Reading a thioesterase surface: questions and answers on a minibinder

The target is a bacterial thioesterase domain-containing protein, and the site on it poses a mixed chemical problem. One edge is a strand whose backbone can pair with a strand from a partner. Around it lie greasy side chains, among them leucines, valines, a phenylalanine and prolines, yet acidic residues sit close by. A binder therefore has to cover nonpolar surface, satisfy exposed backbone and answer negative charge, all at once.

Target sequence: MEAGRLVVEFDVGDEHLTFIGNMHGGCLAALCDHCLGVVLYPVMPPGSWAATTEFKVNYLRPVSGGTCRATAVIESMTKRSAVVTIRVENEGRLAAIAQGTCTVKLAEEKVG
Starting binder sequence: ELKLSESDIENATIEREGNRFYLNLGGKTVQLPPLDPYSHYFLFPPGARYSFDNSLKYFDLYAEFSKDGKTAIVEVSAEIDGRRIRKRFNVKLQ

The two are predicted to dock like this:
């Protein structure tokens, strides 16, 4: 079975930038946290939920405009937890990487 | 195992139950991601685009939020017999 994968793209706007004109690291972290949880929902039974337990981000390049593209991959998933990696690219260059864990509560899947 | 036909895609529906959205596809129910961009991450503008590749082995899921946050386009697609079959939904989020 192939792991679940999510790509989120958005255009960087002025509201994402600091006084210096770079995206705040917290904004990139929020993107990673968002992707961490969202990637799980289509692969979980209806009624299931997930919530971020923890994650770490390494900021590799500043982001000041253009398009960001975050790719999240489910690396491991059990009934209680999932580990997800995220890579954030800005205009084709790696800007951040992250890894995190979600707490998972799977609903029992109905047959038929 | 879920095996999709062209008609499974064409007959797919989206239903809302409370604050959750579900895709009915090929006799199975798939939980959609939370479709309210403001309730999760106020730092990202409406209009973000989401693509899920091979989420249940056999189909792809795409979502794009309107700038006012009141609607989303959701698209399910799959490759069936060498052809890409798609269905789009206009979903009201409020």
């Amino acid at each position: 079975m192939e792991a679940g994968r999510l790509v989120v793209e958005f255009d960087v706007g002025d509201e994402h930038l600091t006084f210096i004109g770079n995206m705040h690291g917290g904004c990139l972290a929020a993107l990673c946290d968002h992707c961490l949880g969202v990637v799980l929902y289509p692969v979980m039974p209806p009624g299931s939920w997930a919530a971020t337990t923890e994650f770490k981000v390494n900021y590799l390049r500043p982001v000041s405009g253009g398009t960001c593209r975050a790719t999240a991959v489910i690396e491991s998933m059990t009934k209680r937890s999932a580990v997800v990696t995220i890579r954030v690219e800005n205009e084709g260059r790696l800007a951040a990487i992250a890894q995190g864990t979600c707490t998972v509560k799977l609903a029992e899947e109905k047959v038929g | 195992e879920l095996k999709l036909s062209e008609s499974d895609i064409e007959n797919a529906t989206i239903e809302r139950e409370g604050n959750r959205f579900y895709l009915n596809l090929g006799g199975k129910t798939v939980q959609l991601p939370p479709l309210d961009p403001y309730s999760h991450y106020f730092l990202f503008p409406p209009g973000a685009r989401y693509s899920f590749d091979n989420s249940l082995k056999y189909f792809d899921l795409y979502a794009e939020f309107s700038k006012d946050g009141k609607t989303a386009i959701v698209e399910v697609s799959a490759e069936i017999d060498g052809r890409r079959i798609r269905k789009r939904f206009n979903v009201k989020l409020q």

The structures and the verdicts on binding below are all computed predictions; nothing here has been measured in a laboratory.

In the starting model, the binder's strand 4 (residues 50 to 55) pairs with the target strand containing Arg5 and Val7. Binder Tyr50 and Phe52 cover Leu6 and Val38, while binder Arg49 forms salt bridges with target Glu9 and Asp11. Binder Phe44 reaches Phe10, Ala30 and Leu31, and binder Gln31 hydrogen-bonds to the backbone of Gly47 and Ser48. Each trial alters the best design so far, called the baseline.

Q: Two neighbours on binder strand 4 change together, D53Y and N54H. What does this do?

A: Predicted binding is stronger, and the baseline now carries both mutations. Asp53 had a salt bridge and backbone pairing with target Arg5; Tyr53 pairs through its backbone with Val7 instead, as the whole pose shifts. Asn54 was merely near Glu2, whereas His54 packs on Leu6, Val39 and Pro42 and hydrogen-bonds to the backbone of Val39. The added nonpolar contact at 54 may help, but the two mutations are not separated.

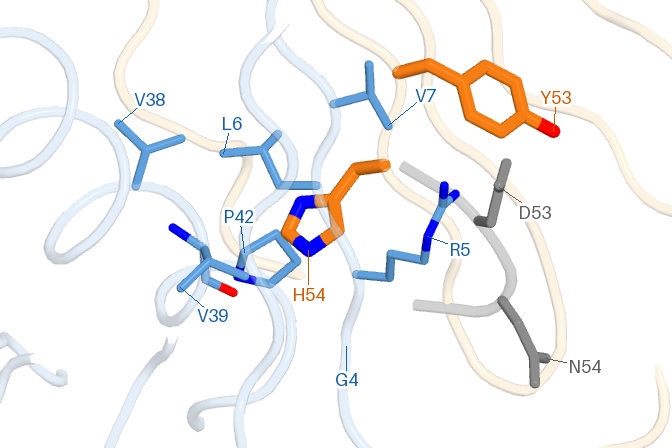
Close-up of N54H and D53Y, old side chains gray, new ones orange and target residues blue, including Arg5, Leu6, Val7, Val39 and Pro42, with the old binder laid onto the new pose. Here and below, any dashes link polar atoms that lie close in one sampled model; a bond that most other predictions lack is treated as absent in the text.

Q: What if strand 4 takes two large aromatics, H54W and S55W?

A: Predicted binding is essentially unchanged, so the baseline stays as it was. Trp54 keeps the contacts with target Leu6, Val39 and Pro42, adds Val38, and hydrogen-bonds to that residue's backbone. Trp55 keeps the backbone pairing with Arg5 and lies against Met1, Arg5 and Val7. Elsewhere, binder Gln31 loses its hydrogen bond to the backbone of Tyr41, which may offset the extra contact.

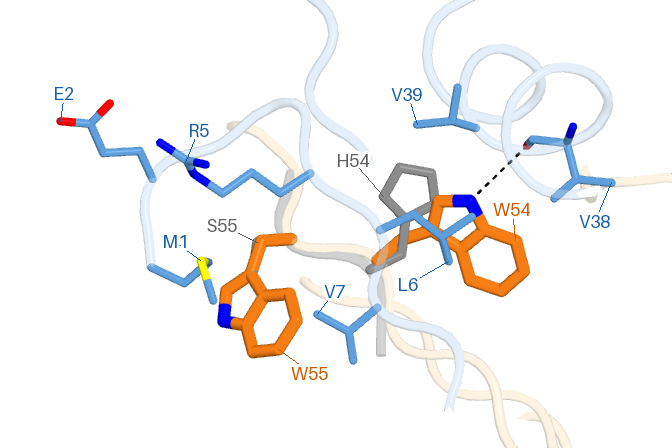
Close-up of H54W and S55W with target residues including Met1, Arg5, Leu6, Val7, Val38 and Val39.

Q: The next pair is R49Q, in the loop before strand 4, and L56F, just after it. How does the design respond?

A: Predicted binding is weaker, and the mutations are dropped. Arg49 had a salt bridge and backbone pairing with target Asp11; Gln49 only comes near Glu9 and Phe10. Phe56 keeps Leu56's contact with Pro42 and adds Val43. A plausible reason is that neutral Gln cannot replace the salt bridge, though the pair was tested only together.

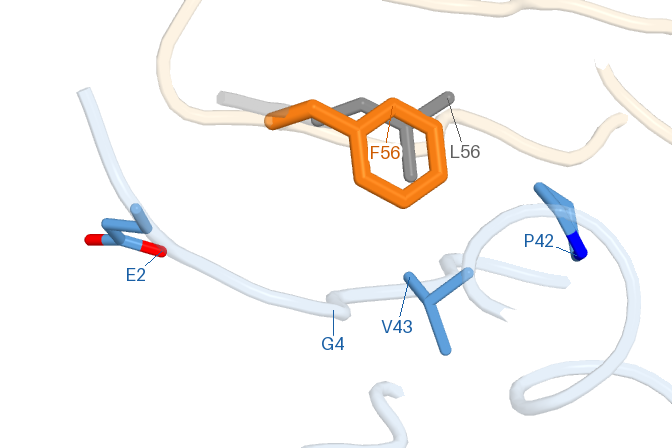
Close-up of L56F with target residues Glu2, Gly4, Pro42 and Val43.

Q: Can position 54 be purely nonpolar? This trial combines H54F with K57P, in the loop beyond the strand.

A: Predicted binding holds level, and the baseline does not change. Phe54 covers target Leu6, Val39 and Pro42 as His54 did and adds Val38, but gives up the hydrogen bond to the backbone of Val39. Residue 57 stays near Glu2 either way. The broader nonpolar contact may make up for the lost hydrogen bond.

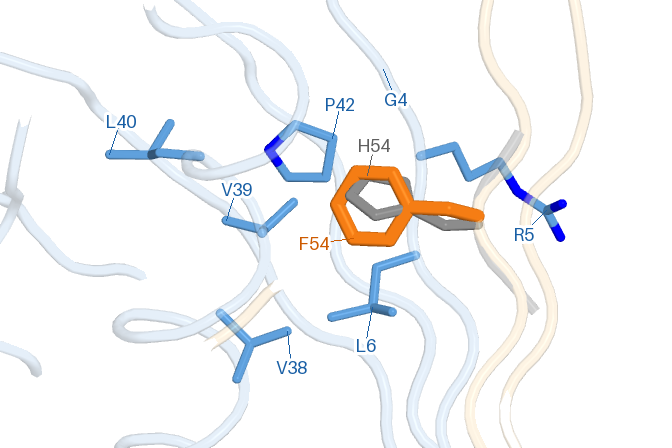
Close-up of H54F with target residues including Leu6, Val38, Val39 and Pro42.

Q: What follows from S51D and H54A, both on strand 4?

A: Predicted binding is weaker, so neither mutation is kept. Asp51 preserves the backbone pairing with target Glu9 but puts a negative charge close to that acid. Ala54 comes near Arg5 and Leu6 without the packing on Leu6, Val39 and Pro42 that His54 had. Like charges and a side chain too small to fill the site could each contribute; the trial cannot divide the blame.

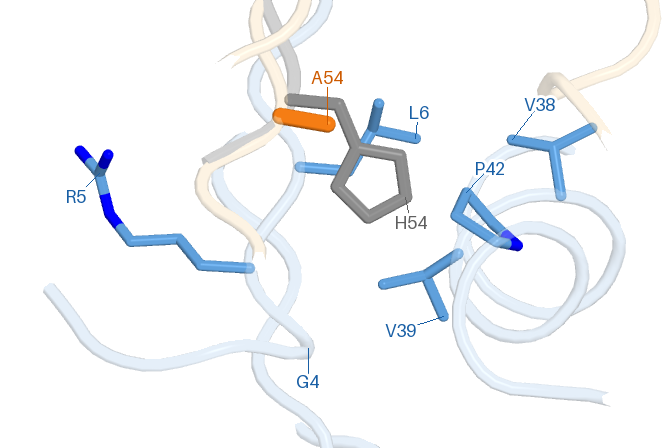
Close-up of H54A with target residues including Arg5, Leu6, Val38, Val39 and Pro42.

Q: Now charge enters at two places: A48K in the loop and F52E on strand 4. What is the result?

A: Predicted binding is stronger, and both mutations join the baseline. Lys48 comes near target Asp11, Val12, Gly13 and Glu15, where Ala48 had no steady contact. Phe52 had covered Leu6 and Val8; Glu52 hydrogen-bonds to His34 instead. That polar link may repay the lost greasy contact, but the gain belongs to the pair, not to either mutation alone.

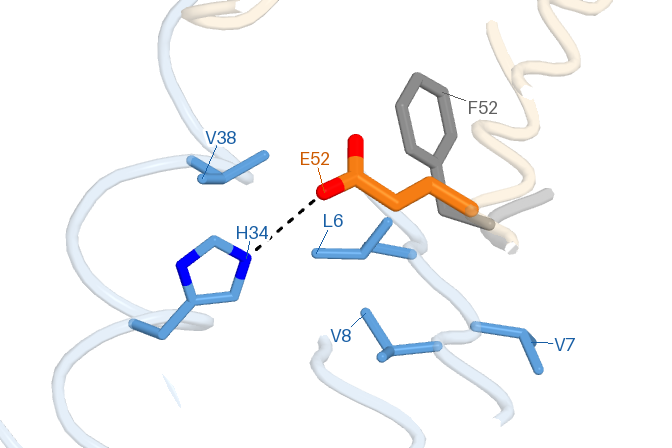
Close-up of F52E with target residues Leu6, Val7, Val8, His34 and Val38.

Q: With that baseline, H54F is tried again, now beside E10K on helix 1. Does the new setting matter?

A: Predicted binding is about the same, and the baseline stands. Phe54 again covers target Leu6, Val38, Val39 and Pro42, gaining Val38 over His54. Residue 10 has no steady target contact before or after. Binder Leu61 loses its contact with Pro42, which may cancel the small gain at 54.

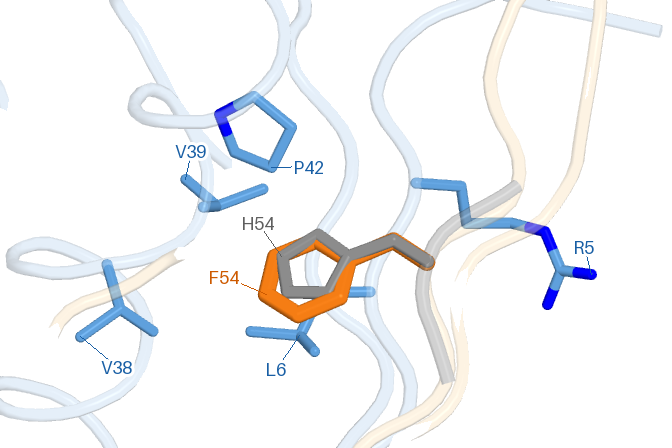
Close-up of H54F with target residues Arg5, Leu6, Val38, Val39 and Pro42.

Q: Two nonpolar residues are swapped for nonpolar relatives, L43M in the loop and L61I on strand 5. Is the difference felt?

A: Predicted binding barely moves, and the earlier residues remain. Met43 keeps its backbone hydrogen bond to target His16 and its contacts with Ala30 and His34, but loses Leu31. Ile61 is only near Pro42, which Leu61 had packed against. Since the replacements are also nonpolar, the surface keeps much the same character.

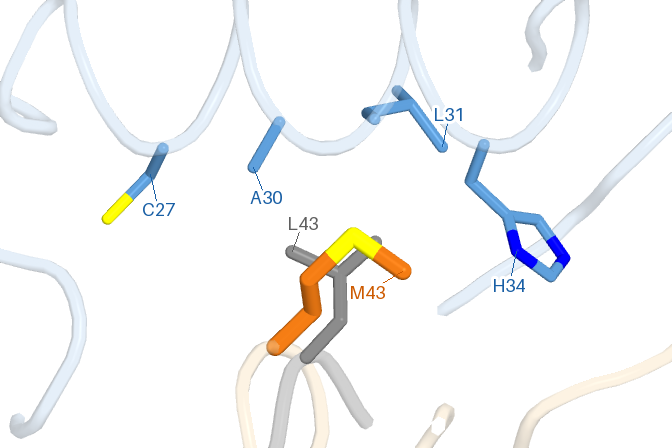
Close-up of L43M with target residues Cys27, Ala30, Leu31 and His34.

Q: What happens with T29E on strand 3 and H54M on strand 4?

A: Predicted binding is weaker, and the baseline is kept. Yet Glu29 still touches target Pro46, Met54 still covers Leu6, Val39 and Pro42, and binder Gln31 even gains contacts with Pro45. The contacts do not explain the loss, and the pair leaves its source open.

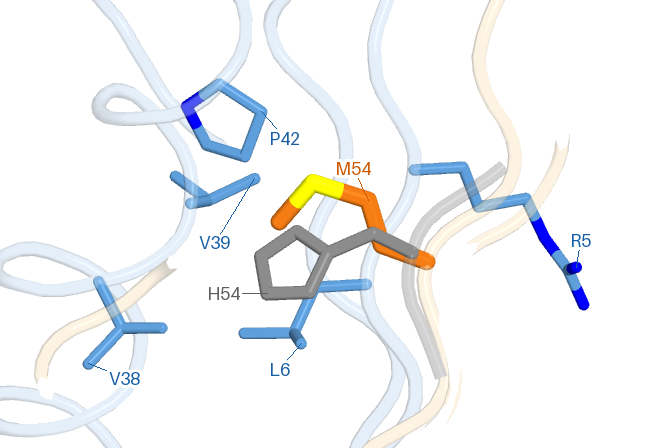
Close-up of H54M with target residues Arg5, Leu6, Val38, Val39 and Pro42.

Q: Both positively charged loop residues are replaced at once, K48E and R49T. Does the acidic side of the target object?

A: Predicted binding is roughly level, so the baseline is not replaced. Glu48 stays near target Asp11 but no longer near Val12, Gly13 or Glu15. Thr49 loses Arg49's salt bridge with Asp11 yet keeps the backbone pairing and adds a hydrogen bond to the same residue. That hydrogen bond may partly stand in for the charge.

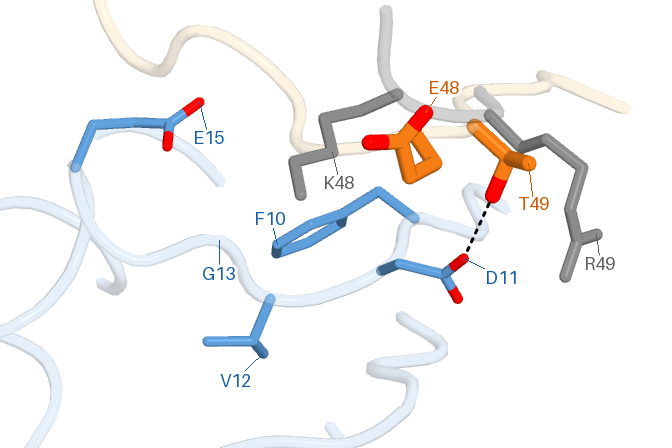
Close-up of R49T and K48E with target residues Phe10, Asp11, Val12, Gly13 and Glu15.

Q: What do aromatic rings do here, with R49Y in the loop and Y53F on strand 4?

A: Predicted binding is far weaker, and both mutations are discarded. Tyr49 is only near target Glu9, and the salt bridge and backbone pairing with Asp11 are gone. Phe53 packs on Pro42 but loses the backbone pairing with Val7. Binder Leu43 also loses its backbone hydrogen bond to His16. Tyr49 has no positive charge to offer the acids, which may be part of the cost.

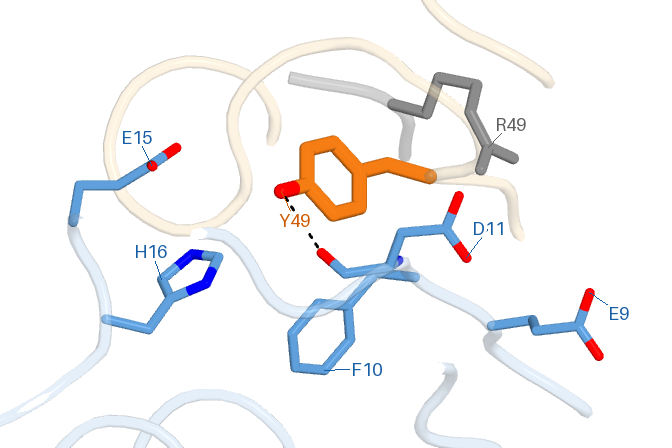
Close-up of R49Y with target residues Glu9, Phe10, Asp11, Glu15 and His16, the old binder laid onto the new pose.

Q: S55T on strand 4 is paired with F65P on strand 5. Where does that lead?

A: Predicted binding is stronger, and the baseline takes up both mutations. Thr55 keeps the backbone pairing with target Gly4 and Arg5, and residue 65 has no steady target contact before or after. Binder Leu43 gains Cys27, while Glu52 loses its hydrogen bond to His34 and His54 loses Val39. These contacts do not account for the gain, and neither mutation can claim it.

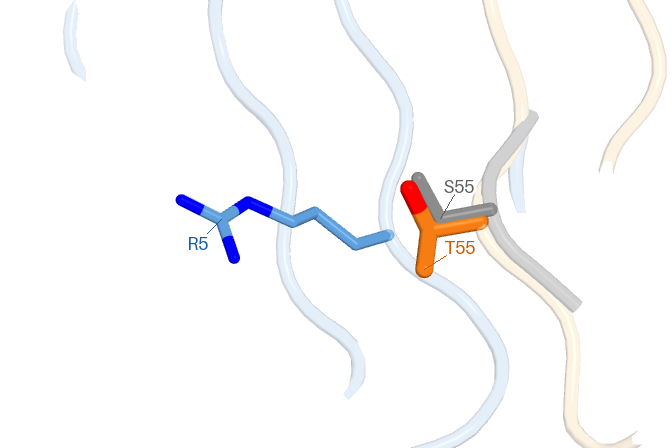
Close-up of S55T with target residue Arg5.

Q: Two loop positions change, F42T and R49E. Can the interface absorb it?

A: Predicted binding is far weaker, and the baseline is retained. Phe42 had packed on target Ala30, and Arg49 had salt bridges with Glu9 and Asp11. The variant has no reliable predicted placement, so its new contacts cannot be read. Glu49 would bring negative charge towards two acids, a likely contributor, though F42T came with it.

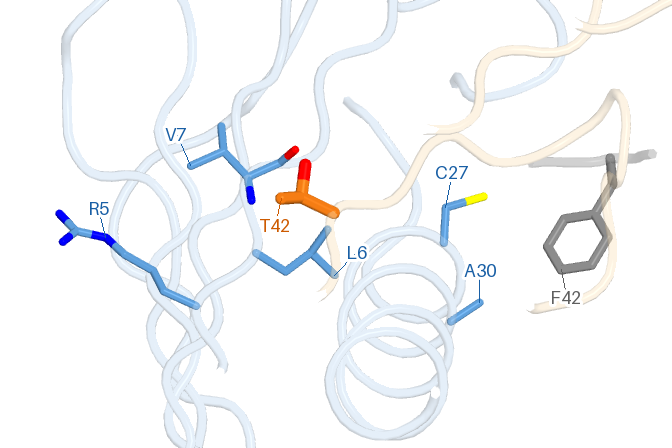
Close-up of F42T with target residues including Val7, Cys27 and Ala30, the variant laid onto the earlier design's pose.

Q: What if Phe42 becomes another nonpolar residue, F42L, alongside K48T in the same loop?

A: Predicted binding is hardly altered, and the baseline remains. Leu42 makes no steady target contact, so Phe42's packing on Ala30 is lost. Thr48 packs on Phe10, whereas Lys48 was only near Val12 and Gly13. The new contact at 48 may balance the one lost at 42.

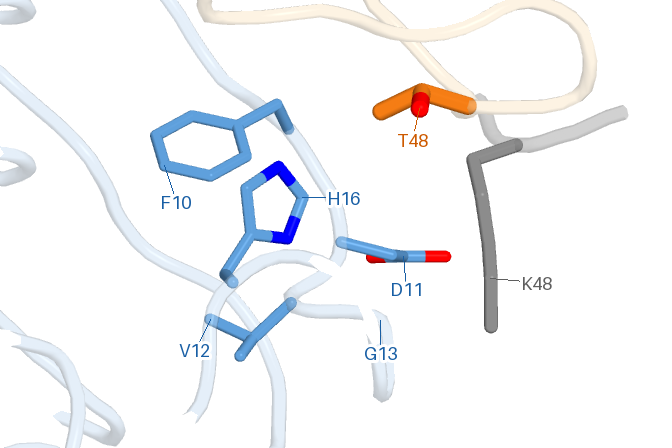
Close-up of K48T with target residues Phe10, Asp11, Val12, Gly13 and His16.

Q: How much does the charge at 52 matter now? The trial joins E52S on strand 4 to L32I in a loop.

A: Predicted binding is about even, and no mutation is adopted. Ser52 stays near target Leu6, Val7 and Val8, much as Glu52 did, and residue 32 remains near Tyr41. Binder His54 gains packing on Val39 and a hydrogen bond to the backbone of Val38. Glu52 had no hydrogen bond to His34 in this baseline, which may be why its loss costs little.

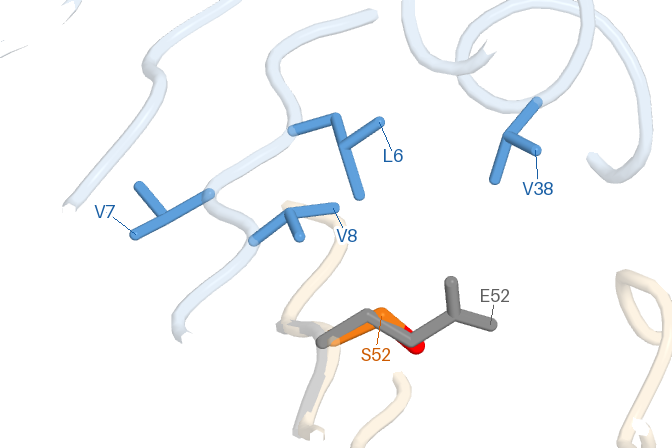
Close-up of E52S with target residues Leu6, Val7, Val8 and Val38.

Q: Next come T29L on strand 3 and F42H in the loop. What is the effect?

A: Predicted binding is far weaker, and the baseline is untouched. Leu29 is only near target Pro46, which Thr29 had packed against. His42 has no steady contact in place of Phe42's packing on Ala30, and binder Leu43 loses Cys27. His is more polar than Phe and may suit this greasy pocket poorly, but T29L could share the cost.

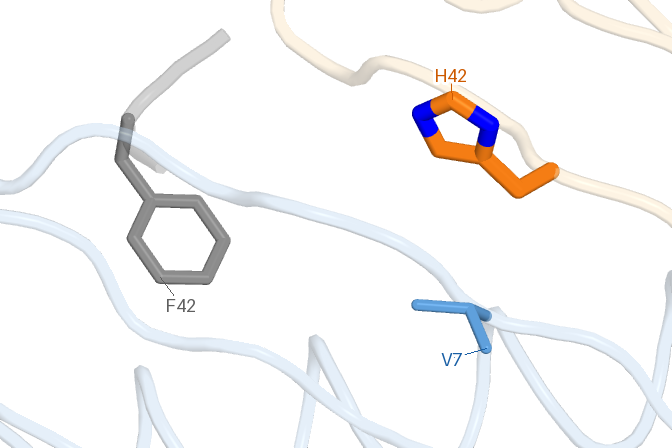
Close-up of F42H with target residue Val7, the old binder laid onto the new pose.

Q: Is any positive charge at 49 enough? R49K is tried with L56A, in the loop after strand 4.

A: Predicted binding is weaker, and both mutations are set aside. Lys49 gains backbone pairing with target Asp11 but lacks the salt bridges Arg49 made with Glu9 and Asp11. Ala56 is only near Pro42, against which Leu56 had packed. Losing those charge contacts and shrinking a nonpolar side chain are both plausible causes, and they are not separated.

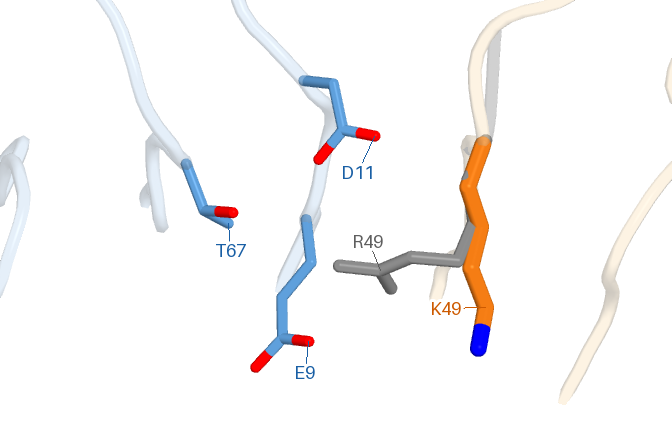
Close-up of R49K with target residues Glu9, Asp11 and Thr67.

Q: Finally, F42L returns with P34I, in the loop after strand 3. Does the result differ?

A: Predicted binding is again much the same, and the baseline is unchanged. Ile34 loses Pro34's contact with target Tyr41, and Leu42 sits near His16 instead of packing on Ala30. Binder Pro45 gains His16 and Tyr50 gains Phe10, which may compensate.

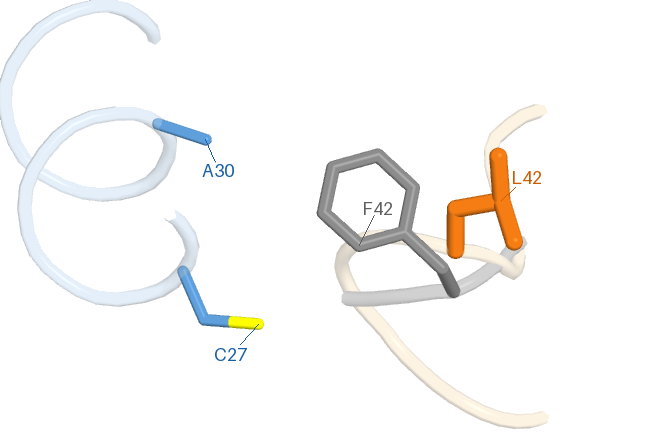
Close-up of F42L with target residues Cys27 and Ala30.

The overall best is the design that gained S55T and F65P, which also carries D53Y, N54H, A48K and F52E. Its predicted binding is far stronger than the starting design's.

Final binder sequence: ELKLSESDIENATIEREGNRFYLNLGGKTVQLPPLDPYSHYFLFPPGKRYSEYHTLKYFDLYAEPSKDGKTAIVEVSAEIDGRRIRKRFNVKLQ

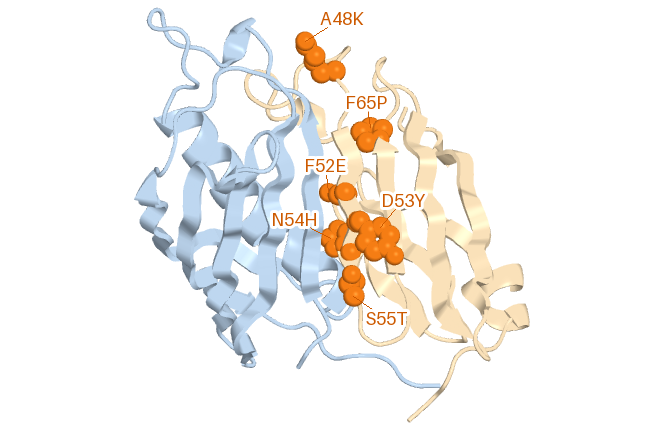
The whole final complex, target pale blue and binder pale orange, with the side chains that differ from the start shown as orange spheres.

Q: What does this target want from a binder?

A: The predictions favor a strand that pairs with the target's edge: in the final model, binder Ser51, Tyr53 and Thr55 meet Glu9, Val7, and Gly4 with Arg5 through their backbones. Avoid adding an acid at 51, beside target Glu9, though S51D was tested only with H54A.

At 54, an aromatic side chain suits the surface of Leu6, Val38 and Pro42. His, Phe and Trp all hold up there, while the trials with Ala and Met fare worse, each alongside another mutation. At 49, Arg answers Glu9 and Asp11 best. Thr is tolerated in one pairing, but the trials with Gln, Lys, Tyr and Glu all lose ground, the last two heavily.

At 42, keep a nonpolar residue: Phe or Leu serves, while both trials with a polar residue, Thr or His, are far weaker, always with a partner that may share the blame. Leu or Met works at 43, facing Ala30. Leu56 is best left against Pro42, and Thr29 against Pro46, since every trial that changes either one does worse, though never alone. Positions 48 and 52 are more forgiving: Lys and Glu arrived with a gain, but later replacements cost little. Tyr50 and Gln31 make several contacts in the final model but were never mutated, so their importance remains untested.